# Fitting a minibinder to a Corynebacterium DUF3263 protein

A surface that mixes exposed hydrocarbon with amides and charged groups poses a chemical problem: a binder must cover the nonpolar parts without leaving the polar ones deprived of both water and partners. The largely helical site on this DUF3263 domain-containing protein from Corynebacterium is such a surface. All structures and outcomes described here are computed, not measured.

Target sequence: MPIHYLDLLAFEEKAPRSLGAKEEAIRELGLTPVRYYQMLNVAIDDPTVIAEYPLLTARLRRRRDTR

Starting minibinder, 85 residues: SEEEEAIKRITRRFKADLKTLERLLKKVKNEEIRAKIKEYMSSLKKGLKMKTAEEMKQQLPFLALDYILMKVEEDEAEQAEAEAQ

Structure prediction before any mutation:
């Protein structure tokens, strides 16, 4: 895979707040928003990613699991 | 079994999301937003074909429904603003 899970979390941490700006930045990664969020869902459960981004992944898992 | 119950719960969620997306697809005219809705629906349909709860969960583009709903709100606001002018 050309995009590493750690790169996704680095992106999510610094992502623009504007929906349009974030979508453009996601497209520059070569992804659609749907594909981006599919990959993010897998990444936030990865132990290596959790070790590097313990607070961000915990926050994202809480948002995922409360739906 | 626990696995069978997990599959039932995830299936119920996927089907509920599909219903929501089908309803949105009937009212949304913006072709870029429609393409996003169709991609989400495709992901959910693929997940319904998976054989384990874990595989099905990995097809879930979490927060993508929230993203789509926010794009629909932006589009509706832009249309309302254009009509007021």
């Amino acid at each position: 895979m050309p995009i590493h899970y750690l790169d996704l979390l680095a992106f999510e941490e610094k992502a623009p707040r504007s929906l349009g700006a974030k979508e453009e930045a996601i497209r520059e990664l070569g992804l659609t928003p749907v594909r981006y969020y599919q990959m993010l869902n897998v990444a936030i459960d990865d132990p290596t990613v959790i070790a590097e981004y313990p607070l961000l992944t915990a926050r994202l898992r809480r948002r995922r699991d409360t739906r | 079994s626990e696995e069978e119950e997990a599959i039932k719960r995830i299936t119920r969620r996927f089907k509920a999301d599909l219903k929501t997306l089908e309803r949105l697809l009937k009212k949304v005219k913006n072709e870029e937003i429609r393409a996003k809705i169709k991609e989400y629906m495709s992901s959910l349909k693929k997940g319904l074909k998976m054989k384990t709860a874990e595989e099905m969960k990995q097809q879930l583009p979490f927060l993508a429904l929230d993203y789509i709903l926010m794009k629909v709100e932006e589009d509706e606001a832009e249309q309302a603003e254009a009509e007021a002018q």

Each trial mutates the parent sequence, meaning the best design so far, and is compared with it. Mutations always belong to the binder.

## Phe62Gln and Ala64Lys

In helix 4, binder Phe62 rests against target Leu40, Asn41, Ile44, Leu60 and Arg64, while binder Ala64 meets target Tyr37. Phe62Gln with Ala64Lys appears detrimental to predicted binding, and the parent stays. The variant cannot be placed reliably. Lost aromatic packing or crowding by lysine could be responsible.

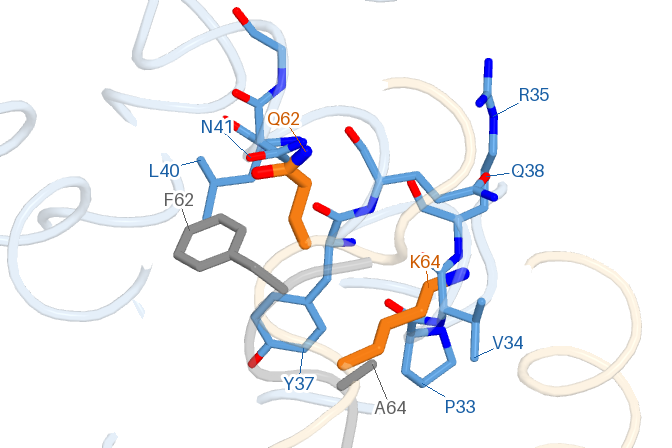
Phe62Gln and Ala64Lys overlaid on the parent's pose, with old side chains gray, new ones orange and target residues, including Tyr37 and Asn41, blue. Dashes in these pictures mark polar contacts in a single prediction; some don't hold up in repeat predictions, and the text doesn't count them.

## Leu60Arg and Tyr67Leu

The binder's loop residue Leu60 makes a backbone hydrogen bond to target Asn41. Binder Tyr67 contacts target Leu19, Pro33 and Tyr37 and hydrogen-bonds to Glu23. Should the binder carry Leu60Arg and Tyr67Leu, its affinity is expected to fall, so neither is kept. No dependable complex emerges, although leucine necessarily lacks tyrosine's hydrogen-bonding hydroxyl.

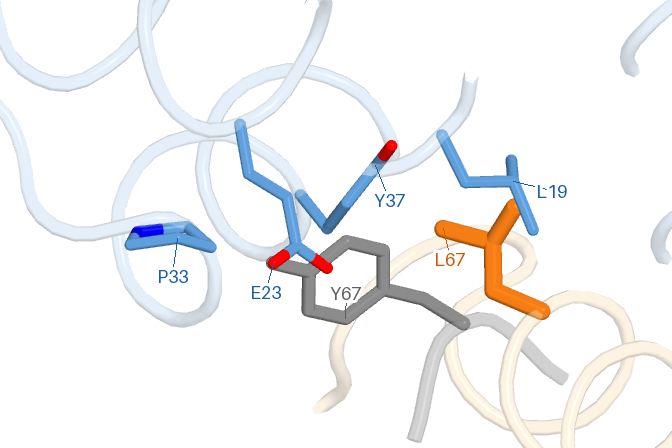
Tyr67Leu beside target Leu19, Glu23, Pro33 and Tyr37.

## Glu39His and Leu60Gln

Binder Glu39, in helix 2, hydrogen-bonds to target Thr32 and touches Val34; binder Leu60 bonds to target Asn41. The binder bearing Glu39His and Leu60Gln is predicted to engage the target less tightly than the parent, which stands. The geometry is uncertain, but histidine may not reproduce the carboxylate's hydrogen bond.

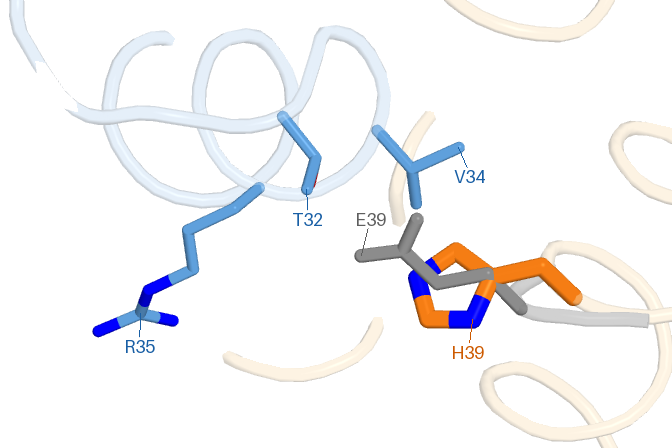
Glu39His near target Thr32, Val34 and Arg35.

## Arg13Gln and Leu60Lys

Binder Arg13, in helix 1, lies against the like-charged target Arg67, and binder Leu60 adjoins target Asn41. Applied together, Arg13Gln and Leu60Lys are predicted to be detrimental to binding and are dropped. No trustworthy contacts are available to explain why removing an apparent repulsion brings no net gain.

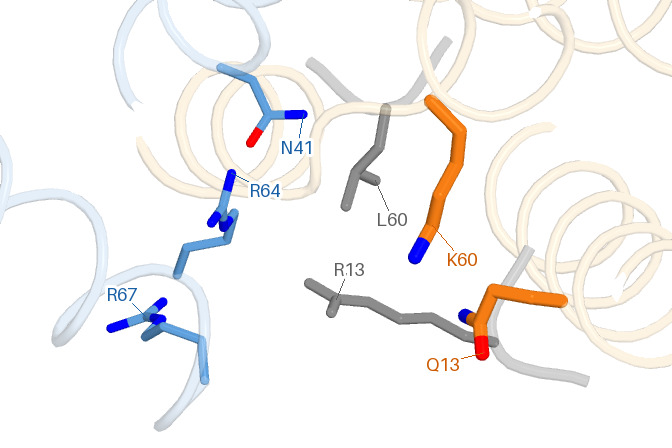
Leu60Lys and Arg13Gln with target Asn41, Arg64 and Arg67.

## Gln59Ile and Phe62Glu

Binder Gln59, in helix 3, only grazes target Gln38, whereas binder Phe62 covers the patch around target Leu40 and Ile44. Next to the parent, the Gln59Ile and Phe62Glu variant is predicted to bind worse and is set aside. Its placement is unresolved; burying a carboxylate against that patch is a plausible cost.

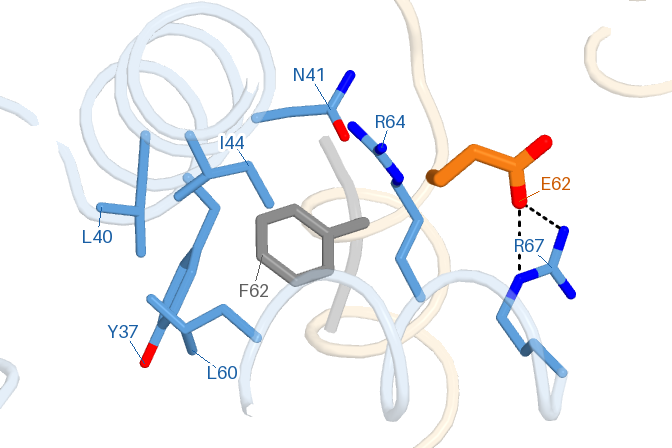
Phe62Glu among target Leu40, Asn41, Ile44, Leu60 and Arg64.

## Leu63Ala and Ala64Ile

Binder Leu63 and Ala64 both touch target Tyr37, and the leucine also reaches target Arg63. Leu63Ala with Ala64Ile appears inconsequential for predicted binding, so the parent remains.

Ala63 keeps the Tyr37 contact, and Ile64 extends to target Pro33 and Val34. Binder Gln59 gains a backbone hydrogen bond to target Gln38, while binder Tyr67 leaves target Tyr37. Gains and losses may roughly cancel.

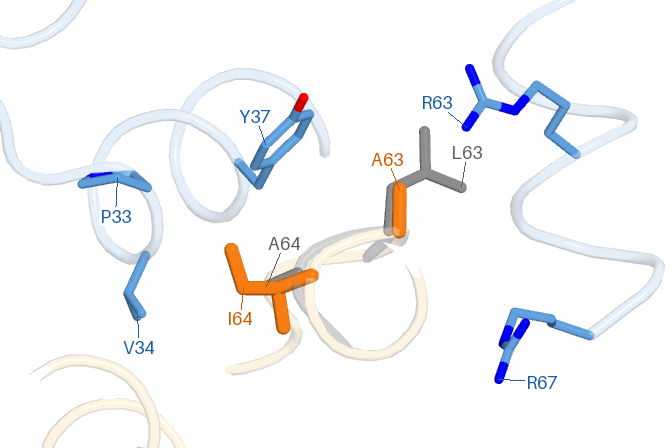
Ala64Ile and Leu63Ala facing target Pro33, Val34, Tyr37 and Arg63.

## Glu39Tyr and Leu63Asp

Binder Glu39 meets target Thr32 and Val34, and binder Leu63 meets target Tyr37 and Arg63. Should the binder carry Glu39Tyr and Leu63Asp, its modelled affinity falls, and the parent is retained. The binding mode is unclear, but aspartate would be costly to dehydrate against an aromatic ring, and tyrosine may fit poorly at 39.

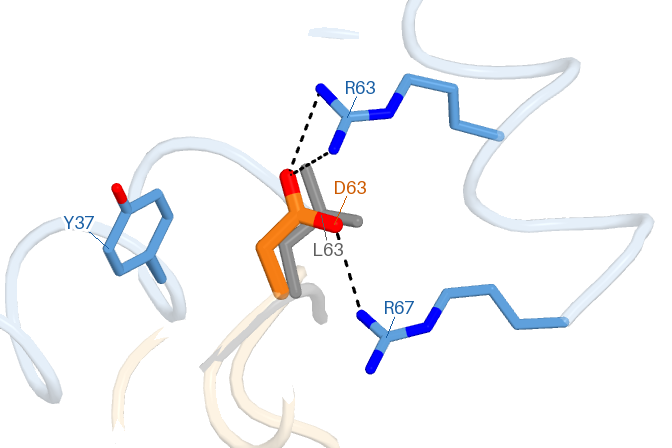
Leu63Asp beside target Tyr37, Arg63 and Arg67.

## Leu60Gly and Met70Lys

Binder Leu60 uses its backbone to engage target Asn41, and binder Met70 leans on target Leu19. The binder bearing Leu60Gly and Met70Lys is predicted to engage the target far more tightly and becomes the parent sequence.

Both contacts survive, although Lys70 approaches the like-charged target Arg63. Binder Leu63 gains target Leu40 and Arg64, binder Glu74 reaches target Leu19, and binder Phe62 leaves target Ile44 and Leu60. Glycine permits backbone angles unfavorable to leucine, arginine, glutamine or lysine and may let helix 4 resettle, but neither mutation is tested alone.

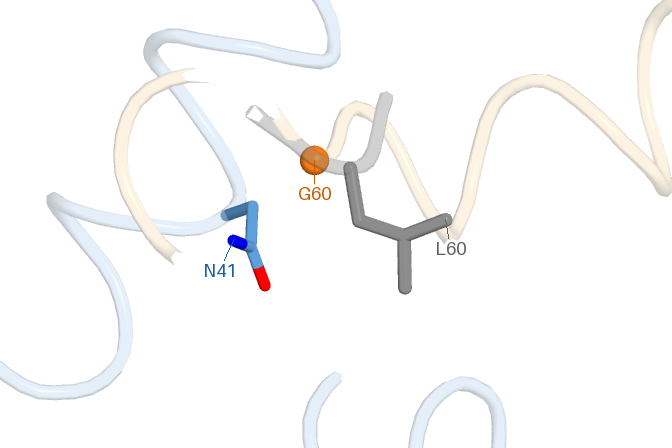
Leu60Gly next to target Asn41.

## Phe62Asp and Glu74Asp

Binder Phe62 now touches target Asn41 and Arg64, and binder Glu74 touches target Leu19. Applied to this binder, Phe62Asp and Glu74Asp are predicted to be detrimental to binding and are not adopted. Asp62 retains only Arg64, and Asp74 scarcely reaches Leu19, suggesting that the smaller side chains sacrifice useful packing.

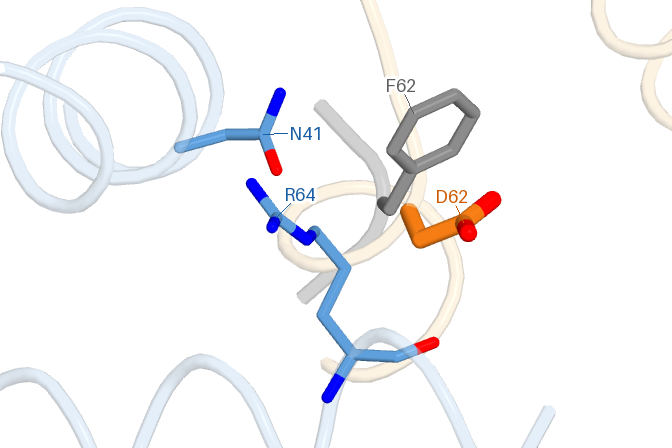
Phe62Asp with target Asn41 and Arg64.

## Gly60Thr and Tyr67Arg

Binder Gly60 bonds to target Asn41, while binder Tyr67 spans target Leu19, Glu23, Pro33 and Tyr37. Next to the parent, the Gly60Thr and Tyr67Arg variant is predicted to bind far worse and is discarded. It adopts no reliable pose. Threonine may restrict the loop, and arginine would bring charge onto a largely nonpolar patch.

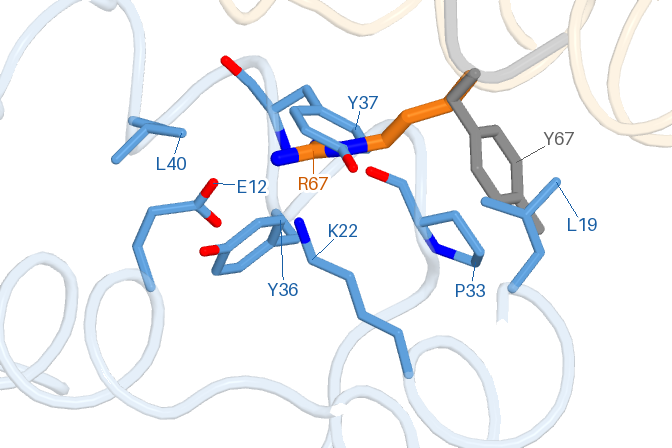
Tyr67Arg overlaid on the parent's pose near target Leu19, Lys22, Pro33 and Tyr37.

## Pro61Ser and Phe62Glu

Binder Pro61 begins helix 4 and, in the starting complex, contacts target Val34, Tyr37 and Gln38. Its neighbor Phe62 meets target Asn41 and Arg64. Pro61Ser with Phe62Glu appears strongly detrimental to predicted binding, leaving the parent in place. New contacts cannot be assigned, but making both positions polar probably weakens packing.

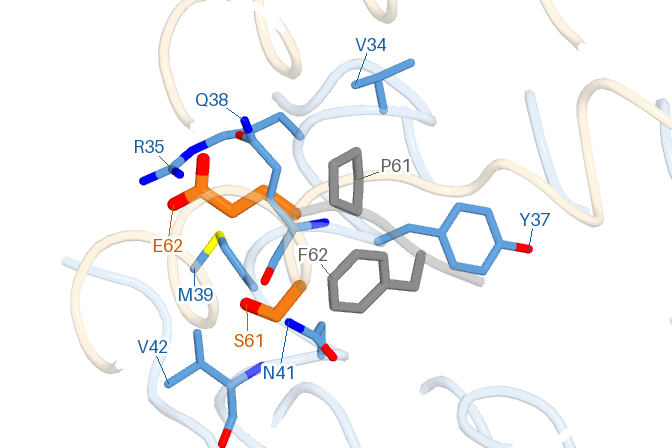
Phe62Glu and Pro61Ser overlaid on the parent's pose near target Val34, Tyr37, Gln38 and Asn41.

## Gln59Glu and Leu63Lys

Binder Gln59 brushes target Gln38, while binder Leu63 now nestles among target Tyr37, Leu40, Leu60, Arg63 and Arg64. Should the binder carry Gln59Glu and Leu63Lys, its affinity is expected to fall sharply, so both are rejected. The complex is poorly defined, but lysine seems ill suited to a hydrophobic pocket bordered by arginines.

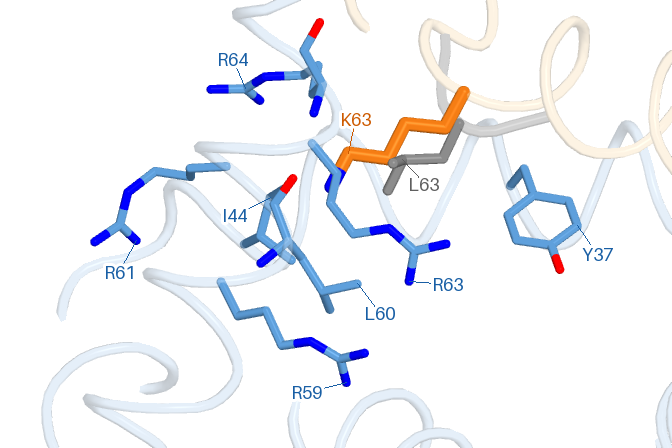
Leu63Lys overlaid on the parent's pose among target Tyr37, Leu60, Arg63 and Arg64.

## Ala64Arg and Glu74Gln

Binder Ala64 and Glu74 touch target Tyr37 and Leu19, respectively. The binder bearing Ala64Arg and Glu74Gln is predicted to engage the target far less tightly, and the parent stays. No convincing arrangement is found. Position 64 may accommodate isoleucine but not lysine or arginine, although each comes with another mutation.

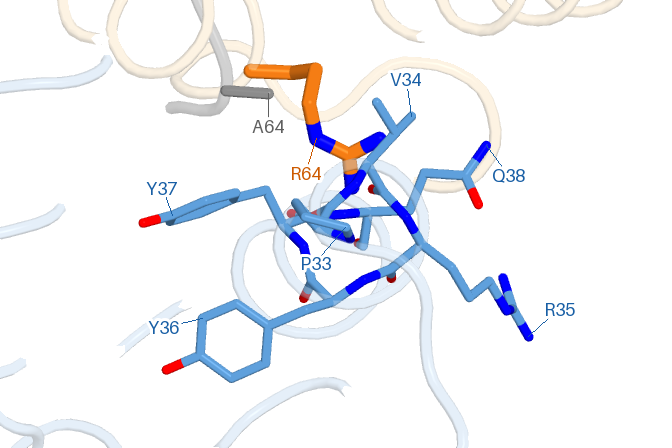
Ala64Arg overlaid on the parent's pose near target Pro33, Val34 and Tyr37.

## Gln59Ile

Binder Gln59 still makes only glancing contact with target Gln38. Applied alone, Gln59Ile is predicted to be highly beneficial for binding and is carried forward.

Ile59 forms a backbone hydrogen bond to Gln38. Target Asn41 now meets binder Leu63 instead of Phe62, binder Tyr67 gains target Val34, and binder Glu74 leaves target Leu19. Isoleucine's side chain cannot hydrogen-bond, so it probably helps by positioning the backbone. Its earlier setback may therefore reflect Phe62Glu, though the parent also differs.

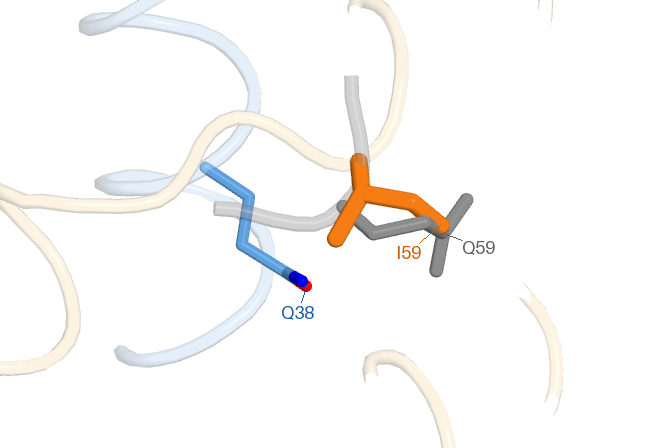
Gln59Ile beside target Gln38.

## Tyr40Leu and Phe62Asp

Binder Tyr40, in helix 2, rests on target Val34, and binder Phe62 now touches only target Arg64. Next to the parent, the Tyr40Leu and Phe62Asp variant is predicted to bind better and replaces it.

Binder Leu40 contacts target Val34 and Gln38. Asp62 keeps Arg64 and forms a salt bridge with target Arg67, while binder Leu63 gains a backbone hydrogen bond to target Asn41. Earlier variants with an acid at 62 fare poorly, so charge may suit this position only once the ring has little packing left to lose. Alternatively, Tyr40Leu may supply the gain.

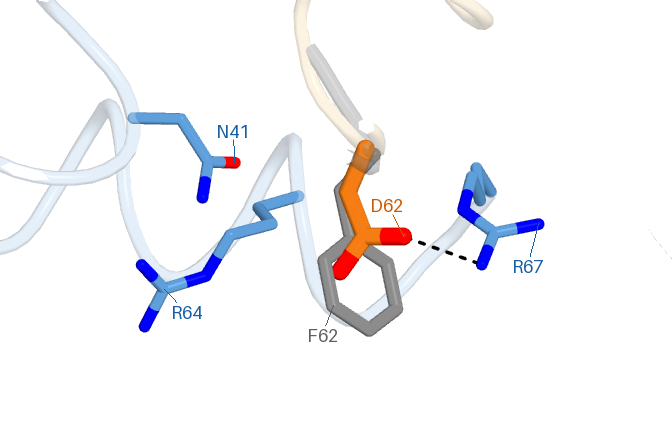
Phe62Asp with target Asn41, Arg64 and Arg67.

## Lys36Asp and Pro61Val

Binder Lys36, in helix 2, now lies against target Val34, and binder Pro61 hardly reaches target Asn41. Lys36Asp with Pro61Val appears inconsequential for predicted binding and is not retained. Both replacements preserve those contacts, while binder Asp62 trades packing against target Arg67 for a backbone hydrogen bond to Asn41. Both mutated positions seem peripheral in this parent.

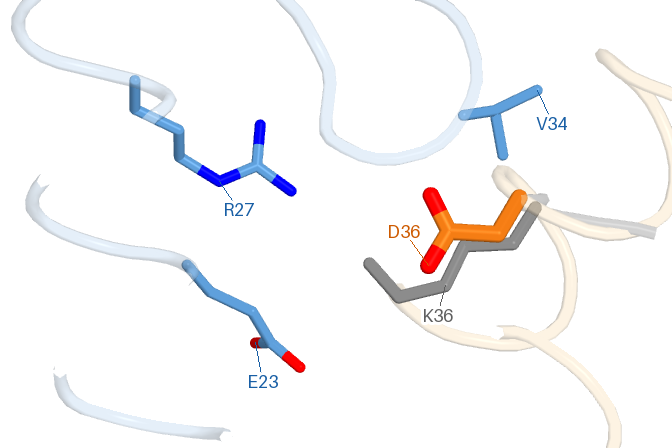
Lys36Asp with target Glu23, Arg27 and Val34.

## Asp66His

Binder Asp66, in helix 4, forms a salt bridge with target Arg63. Should the binder carry Asp66His, its affinity is expected to hold about steady, so the parent stands. Binder His66 and Leu63 both pack against that arginine, perhaps offsetting the lost ion pair, while binder Ala64 leaves target Tyr37.

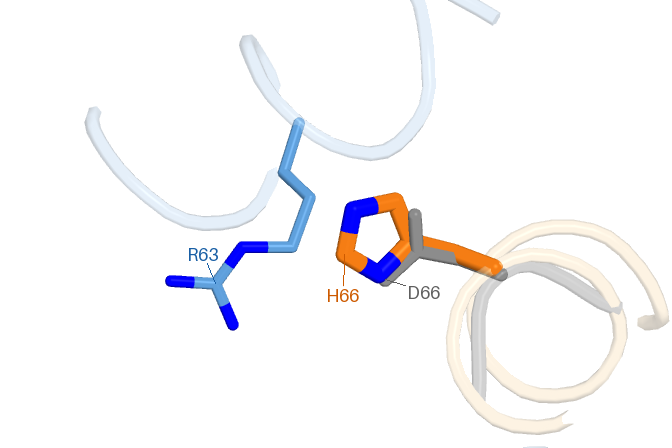
Asp66His beside target Arg63.

## The resulting design and the target's preferences

The best design carries Tyr40Leu, Gln59Ile, Leu60Gly, Phe62Asp and Met70Lys. Its interface is confidently modelled, and it is predicted to bind far better than the start.

Final sequence: SEEEEAIKRITRRFKADLKTLERLLKKVKNEEIRAKIKELMSSLKKGLKMKTAEEMKQIGPDLALDYILKKVEEDEAEQAEAEAQ

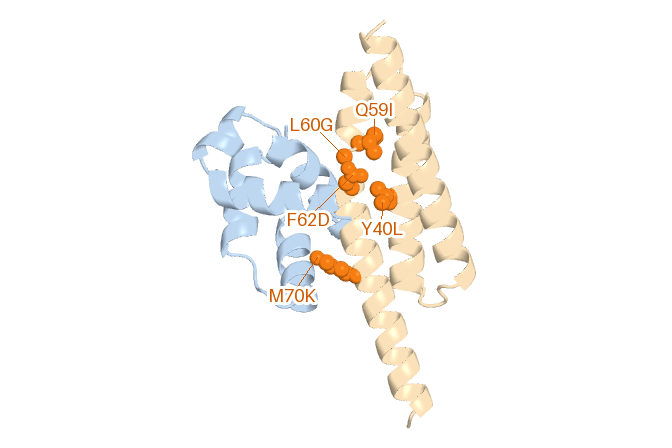
The final complex, with the target pale blue, the binder pale orange and side chains that differ from the start as orange spheres.

The predictions favor a nonpolar center on binder helix 4: leucine at 63 against target Tyr37 and Leu40, an uncharged residue at 64, and tyrosine at 67, covering target Leu19 and Pro33 while bonding to Glu23. They also favor isoleucine at binder 59, the only isolated gain, and glycine at 60 together with lysine at 70.

Around this center, binder Glu39 and Ser43 hydrogen-bond to target Thr32 and Gln38, and binder Leu40 covers target Val34. Binder Asp62, Asp66 and Lys71 pair with target Arg67, Arg63 and Glu23, respectively, although Asp66 is replaceable by histidine and Asp62 seems to depend on context. Within the limits of paired mutations, the predictions argue against charge at binder 63, 64 or 67, and against larger side chains at 60.